Biochemist: What is the target, and where does the binder sit?

Structural biologist: It is an NAD(P)-dependent oxidoreductase from Streptomyces, possibly just one domain. A nanobody meets a patch of helices, strands and loops that mixes hydrophobic side chains with polar groups. Every structure and binding effect here is predicted by computer, not measured in a laboratory.

Biochemist: The target sequence is: MSDTTPEPTTVTVIGLGNLGQVLARTFLDQGHKVTVWNRSPGKADELVARGATLAATPADAIAASDLVVICVLDYTAVRDLLTPAVGTLAGRVVVNVTSGIPDAARELGTWITGHGAAYVDGAVYAIPQTIGSPEAFVLYSGDEDAFGRYRTLLETLGRVEFVGSDAGLAAVYDVALLSGMYGMFAGFFQTVAVGGGGRAAGGGGAPPPPGAGRGG

The starting nanobody, numbered sequentially rather than by an antibody scheme, is: QVQLVESGGGLVQAGDSLRVSCAGSGFFSSLKIMGWFRQAPGKEREFVASISRHGITNYADSVRGRFTISRDNAESMMYLQMNSLKPEDTAVYYCAATEFLIIGLGKPSYYEYWGQGTQVTVSS

Computed backbone of the complex, before any changes:
Amino acid sequence: MSDTTPEPTTVTVIGLGNLGQVLARTFLDQGHKVTVWNRSPGKADELVARGATLAATPADAIAASDLVVICVLDYTAVRDLLTPAVGTLAGRVVVNVTSGIPDAARELGTWITGHGAAYVDGAVYAIPQTIGSPEAFVLYSGDEDAFGRYRTLLETLGRVEFVGSDAGLAAVYDVALLSGMYGMFAGFFQTVAVGGGGRAAGGGGAPPPPGAGRGG
Amino acid sequence: QVQLVESGGGLVQAGDSLRVSCAGSGFFSSLKIMGWFRQAPGKEREFVASISRHGITNYADSVRGRFTISRDNAESMMYLQMNSLKPEDTAVYYCAATEFLIIGLGKPSYYEYWGQGTQVTVSS
């Protein structure tokens, strides 16, 4: 019986902090063609040894792939790196997994879309050793067709949930997850709590208080 | 490389207030979640409070309403304002942090960086 090997995808990863390096390595280990770029020199050496291509500029990195995954410090850094490269954005899909807030994701998405790219916002919930396994999960929001086009590649990072077409929605879930208000999204968070913690989905974990909000 | 150092612990009387601080160095702005844990003698380290880089807070039930966590990214500081202190709050208080978004905010093994702790003692 021959195995079905997934077709390689060409992907650019911009930002090689701790999370970005793990994302890029995970894509490489799954057989994808990876181009990387980071503002600080020296962060790409291990990735290049694994087969990544290091781009000289953000514009070169963006031009190398139809899919561009951005994983930098904050949204100011995203704007700063993209501004001199906006001429390379048309026709591309930008998946931004930089941590942000809902209104910032909406504003950035509008700006990126105004330059001809599709925008998907993502929130990676994982520790480094769980990325690439079912214990990690990533929430996505924004351009649903663009997300669907790359869903298989994005699933290599962990479990995937597209939460809606509003680019700010993935960041809204930070409020629930990081404040401990799990009852607002009980079905989803019960699945996540089992994957992220213990065997408590049915009975071991603390249930939400009676009367906790149940969002829709 | 991030290093965390707590300060501001001490001896106070029940009902008093105290503020403990956590100074960070290195890439402080990369820390997505910071938190306070405490450990009383003979007990396991327990969660007190957490704060995201964007200000989302969570508190243990035993301190909710009395303690306030805050974070100043520009000054690379995290604080815990502890009001209405009780003898049961006596513990070593540790600051903790991670560069990742995590589920299970109360699990010490999920935090990458730890300070050495500061003693808080609340007498009757």

The best design so far serves as the template. What happens with K32W and R53I?

Structural biologist: In CDR1, Lys32 rests against target Ser99; in CDR2, Arg53 hydrogen-bonds to the backbone of target Leu73. The pair is predicted to be very harmful. No reliable pose emerges, perhaps because isoleucine cannot donate that bond or tryptophan is too bulky.

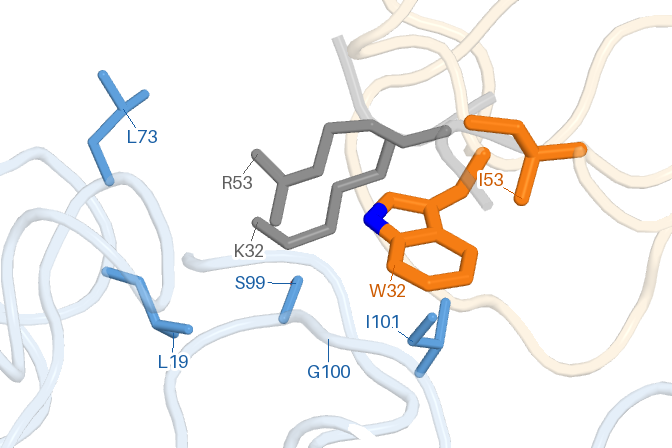
K32W and R53I near target Leu73 and Ser99, with old side chains gray, new ones orange and target residues blue. Dashes in these pictures mark polar contacts in a single prediction; only those that persist from model to model count as bonds in the text.

Biochemist: What about R53V with F100M?

Structural biologist: Arg53 holds that backbone bond, while Phe100 in CDR3 lies against target Asn18, Leu19 and Ala126 through Pro128. Binding is predicted to weaken sharply. The nanobody has no convincing placement; losing either the donor or the flat ring could be responsible.

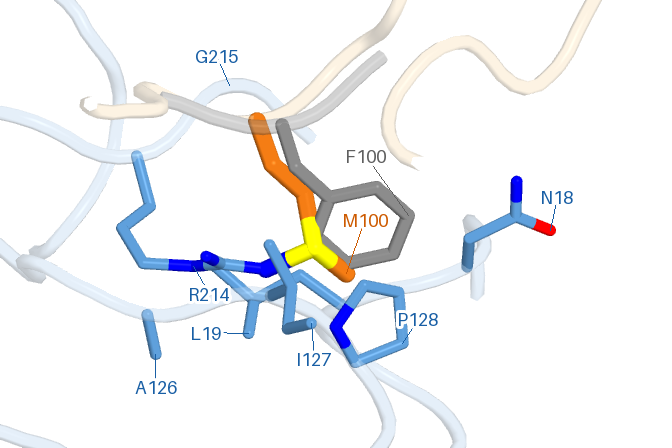
F100M beside target Asn18, Leu19 and Pro128.

Biochemist: And S29A with R53K?

Structural biologist: Ser29 in CDR1 and Arg53 both touch target Leu73. These mutations are computed to be favorable and become the template. Ala29 keeps its contact, Lys53 keeps the backbone bond, and binder His54 gains a hydrogen bond to target Ser99. Alanine may suit the greasy leucine, while lysine remains a long donor.

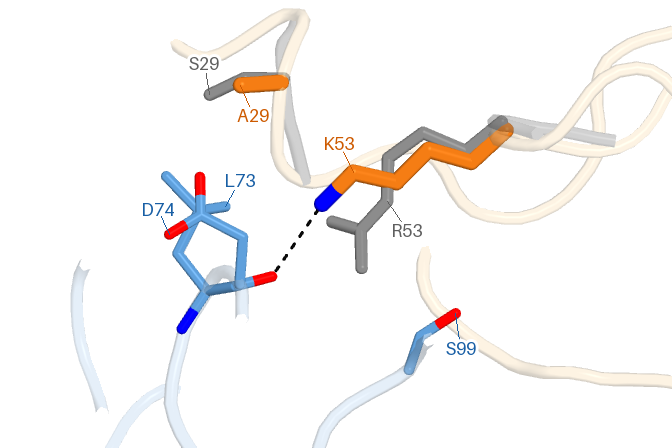
S29A and R53K around target Leu73, Asp74 and Ser99.

Biochemist: How do A29W and S52V fare?

Structural biologist: Ala29 sits against target Leu73, and Ser52 in CDR2 grazes target Leu178. The trial is computed to be highly unfavorable. Without a dependable pose, I can only suspect crowding, since both side chains grow.

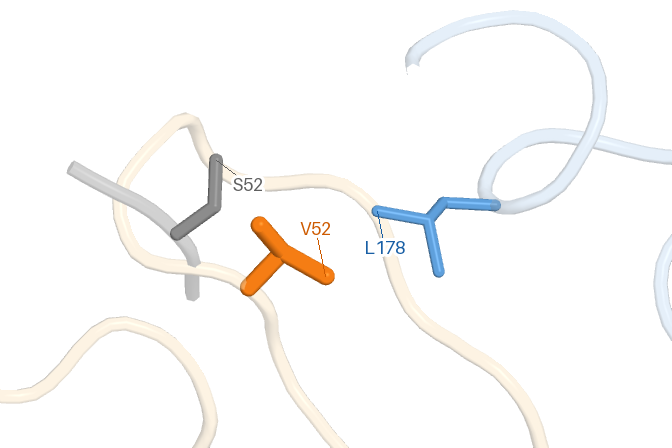
S52V near target Leu178.

Biochemist: What of I56H and Y110F?

Structural biologist: Ile56 in CDR2 nestles against the target helix at Asp174, Val175, Leu178 and Ser179; Tyr110 in CDR3 meets target Ile127. The pair is predicted to weaken binding greatly. No clear pose forms. A polar ring may fit that helix poorly, though the lost tyrosine hydroxyl could also matter.

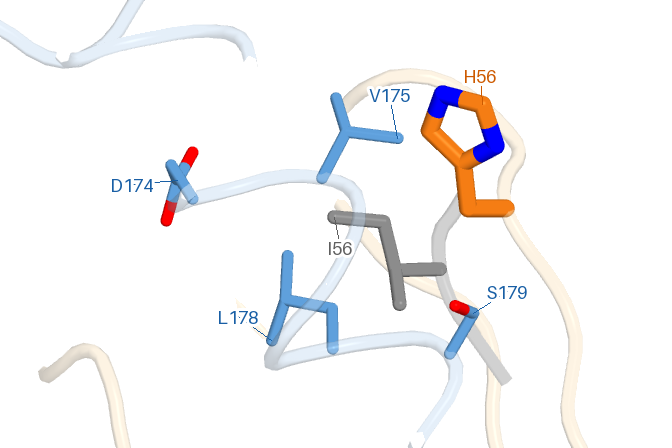
I56H against target Asp174, Val175, Leu178 and Ser179.

Biochemist: Suppose the mutations are F27I and I56V?

Structural biologist: Phe27 in CDR1 leans on target Leu73, and Ile56 covers the helix. This is predicted to be harmful. The nanobody shifts and gains contacts elsewhere, but Ile27 only brushes the leucine and Val56 loses target Asp174 and Val175. Both smaller side chains probably leave gaps.

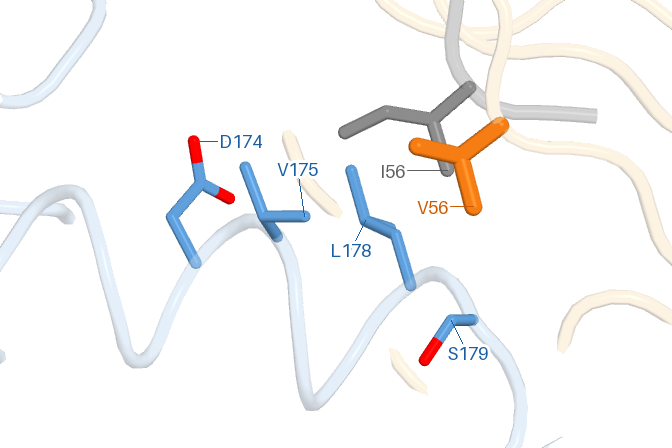
I56V beside target Asp174, Val175, Leu178 and Ser179.

Biochemist: And I56L with T57I?

Structural biologist: Beside Ile56 on that helix, binder Thr57 skims target Leu178 and Ser179. The result is computed to be strongly unfavorable. In a shifted pose, Leu56 keeps only target Val175 and Leu178, Ile57 hardly engages, and binder Leu105 leaves target Leu178. Leucine matches isoleucine in size, so branching may matter.

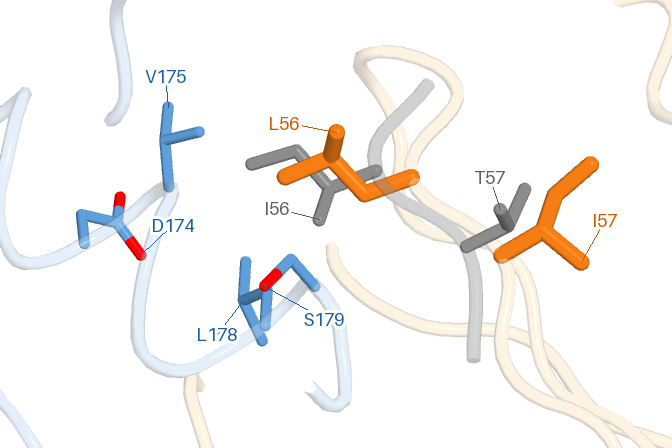
I56L and T57I along target Asp174, Val175, Leu178 and Ser179.

Biochemist: What do L105I and Y110W do?

Structural biologist: In CDR3, Leu105 presses on target Leu178 and Tyr110 on target Ile127. A large weakening of binding is predicted. Trp110 keeps its partner, but the pose moves, Ile105 nearly loses contact, and binder Ile56 leaves target Val175. Packing along the helix seems to loosen.

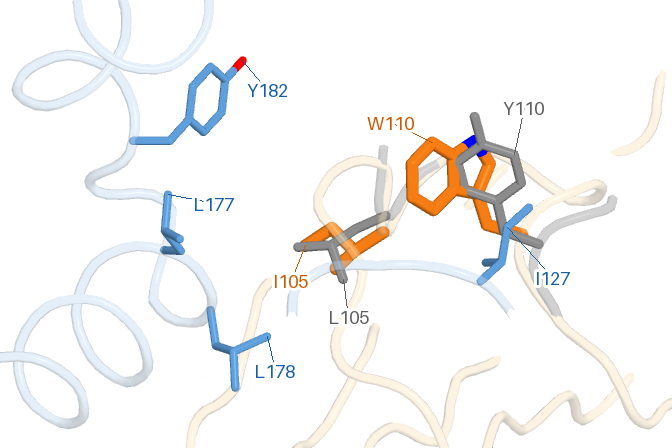
L105I and Y110W near target Ile127 and Leu178.

Biochemist: How about I56S and F100L?

Structural biologist: Ile56 covers the helix, and Phe100 spans target Asn18, Leu19, Ala126 and Pro128. Together the mutations are predicted to be severely harmful. No trustworthy pose remains, plausibly because two hydrophobic contacts shrink at once.

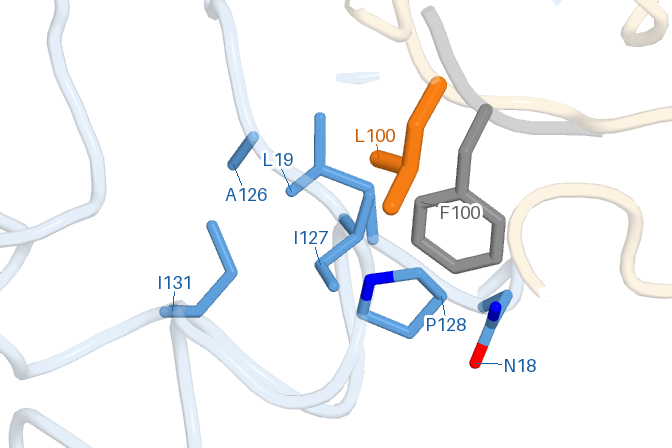
F100L near target Asn18, Leu19, Ala126 and Pro128.

Biochemist: And E99Y with Y113R?

Structural biologist: In CDR3, Glu99 hydrogen-bonds to target Asn18, which Tyr113 lightly touches. This trial is computed to be very unfavorable. The binding mode is unresolved; replacing a carboxylate that accepts the amide's hydrogen bond may contribute.

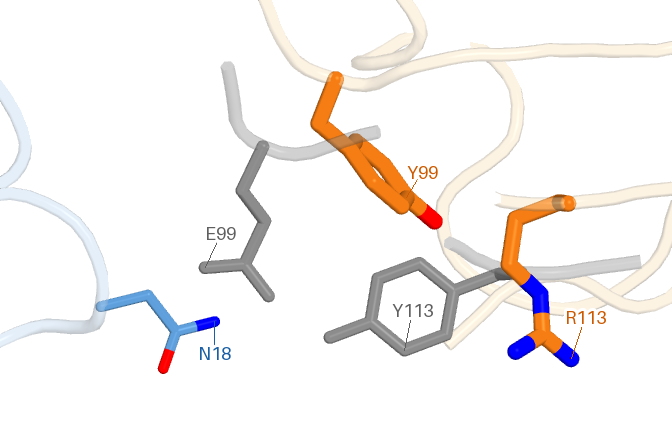
E99Y and Y113R around target Asn18.

Biochemist: What comes of K32L and K53R?

Structural biologist: Lys32 lies against target Ser99, and Lys53 bonds to the target's Leu73 backbone. The pair is predicted to strengthen binding and is carried forward. The pose adjusts, Leu32 keeps the serine contact, and the restored Arg53 bonds to the backbones of target Leu73 and Ser99. Leucine may pack there without the cost of burying a charge, but the credit cannot be divided.

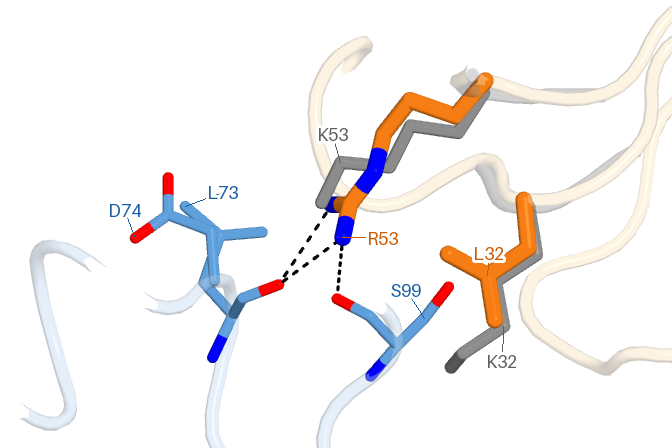
K32L and K53R near target Leu73, Asp74 and Ser99.

Biochemist: What about I33Y and Y59Q?

Structural biologist: Ile33 in CDR1 contacts target Leu178; Tyr59 in CDR2 has no lasting partner. Binding is predicted to weaken substantially. Tyr33 still reaches the leucine, but the nanobody moves, gaining CDR3 contacts while its His54 loses target Ser99 and Gly100 and its Ile56 loses target Asp174. The larger ring may push CDR2 away.

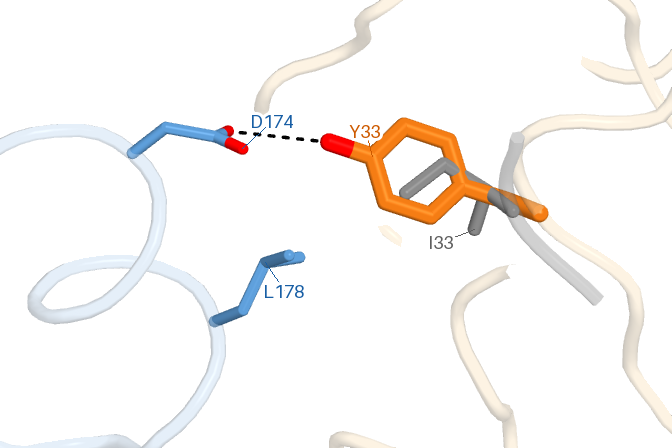
I33Y beside target Asp174 and Leu178.

Biochemist: And I103L with G104P?

Structural biologist: In CDR3, Ile103 rests on target Tyr125 and Phe137, while Gly104 makes no consistent contact. These mutations are predicted to be helpful and enter the template. Leu103 keeps both aromatic partners and adds target Leu177. Pro104 has no steady partner either, but may stiffen the loop.

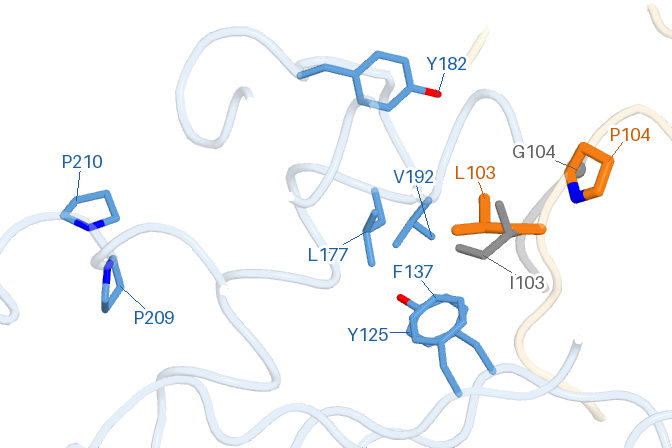
I103L and G104P near target Tyr125, Phe137 and Leu177.

Biochemist: How do F100W and L103F compare?

Structural biologist: Phe100 touches target Asn18, Leu19, Ile127 and Pro128; Leu103 touches target Tyr125, Phe137 and Leu177. The pair is predicted to be harmless but no better, so the template stays. Trp100 adds target Val22 and Ala126, and Phe103 adds target Tyr182. Both patches appear to accept larger rings, though the contacts don't explain why nothing is gained.

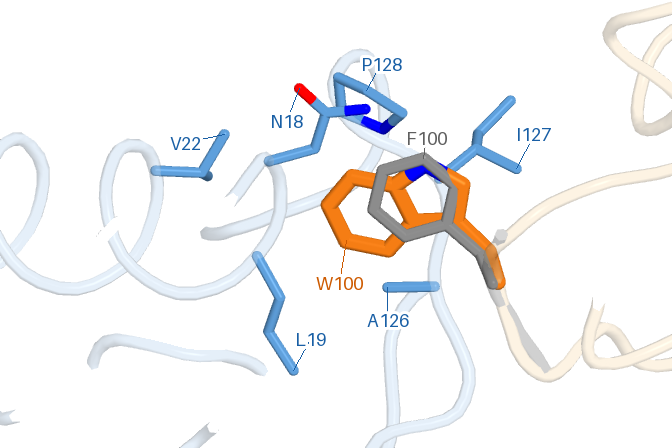
F100W among target Asn18, Leu19, Val22 and Ala126 through Pro128.

Biochemist: And I33M with F100Y?

Structural biologist: Ile33 meets target Leu178, and Phe100 occupies its patch beside target Leu19. The predicted effect is about neutral, leaving the template unchanged. Met33 keeps its contact, while binder Tyr100 and Glu99 lose target Asn18, and Ala29 loses target Leu73. A new bond from binder Asn58 to the target's Leu178 backbone may compensate.

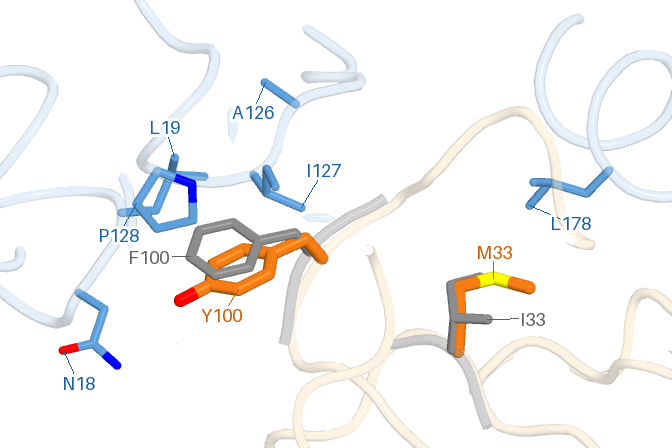
I33M and F100Y with target Leu19, Ile127, Pro128 and Leu178.

Biochemist: What happens with N58E and I102Q?

Structural biologist: Asn58 in CDR2 touches target Ser179; Ile102 in CDR3 brushes target Tyr125, Ile127 and Leu178. The combination is computed to be markedly unfavorable. In a shifted pose, Glu58 adds target Gly180, and Gln102 hydrogen-bonds to target Thr130 and the Ile127 and Glu135 backbones. These gains don't explain the result, though stripping water from polar groups can be costly.

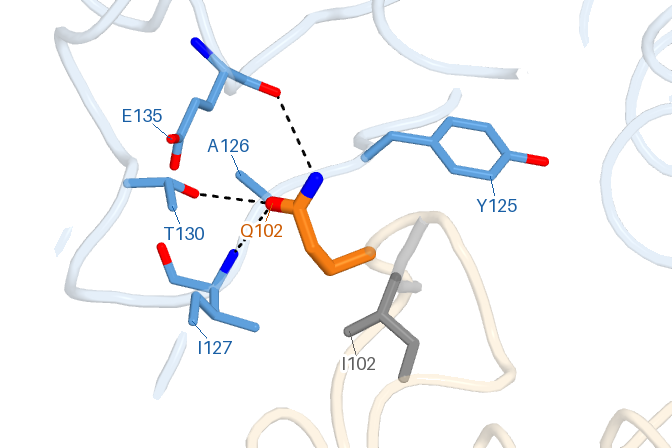
I102Q near target Ile127, Thr130 and Glu135.

Biochemist: What about F100W with L103P?

Structural biologist: Phe100 sits by target Leu19 and Pro128, and Leu103 on target Tyr125, Phe137 and Leu177. This is predicted to be very harmful. No credible pose appears. Since Trp100 is tolerated alongside Phe103, proline is the likelier cause, offering less hydrophobic surface and perhaps distorting the loop.

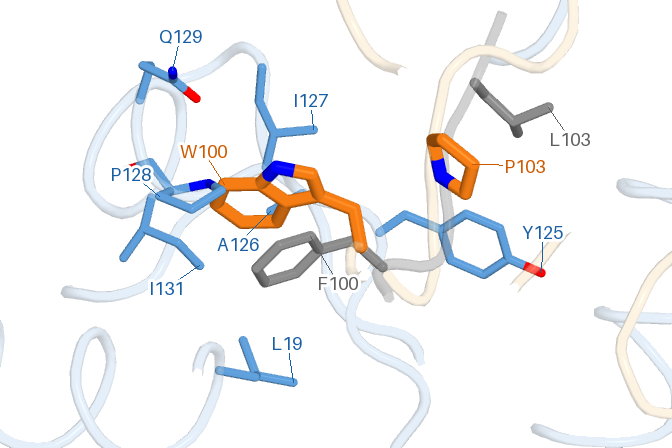
F100W and L103P overlaid on the template's pose, near target Leu19, Tyr125 and Pro128.

Biochemist: Which design is best overall?

Structural biologist: The one carrying S29A, K32L, I103L and G104P, with Arg53 restored. It is predicted to bind much more strongly than the start, with a confidently modelled interface.

Its sequence is: QVQLVESGGGLVQAGDSLRVSCAGSGFFASLLIMGWFRQAPGKEREFVASISRHGITNYADSVRGRFTISRDNAESMMYLQMNSLKPEDTAVYYCAATEFLILPLGKPSYYEYWGQGTQVTVSS

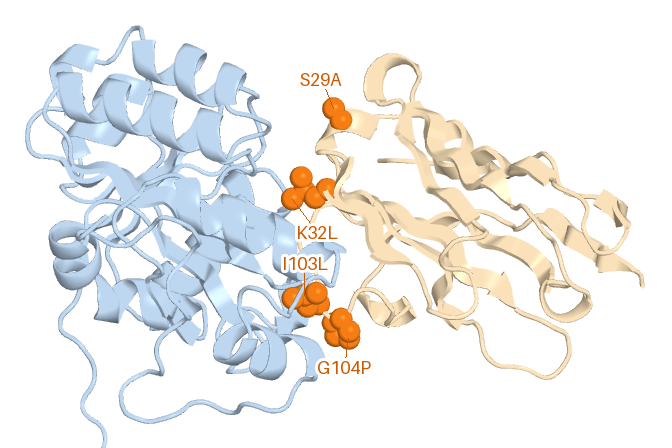
The final complex, with the target pale blue, the nanobody pale orange and side chains that differ from the start as orange spheres.

Biochemist: So what does this target want from a binder?

Structural biologist: Mutations come in pairs, so individual preferences are inferences. The predictions favor hydrophobic packing framed by hydrogen bonds. Binder Ile56, Leu105 and isoleucine or methionine at 33 cover the helix around target Leu178. Position 100 suits an aromatic ring beside target Leu19 and Pro128, and 103 suits leucine or phenylalanine against target Tyr125 and Phe137, followed by Pro104. Binder Phe27 and a small Ala29 meet target Leu73, and Leu32 meets target Ser99.

For hydrogen bonds, they favor arginine or lysine at 53 for the target's Leu73 backbone, His54 for target Ser99, Glu99 for target Asn18, and the Leu101 backbone paired with that of target Ala126. They disfavor replacing Ile56, large rings at 29, 32 or 33, short hydrophobic residues at 53, nonaromatic ones at 100, and proline at 103.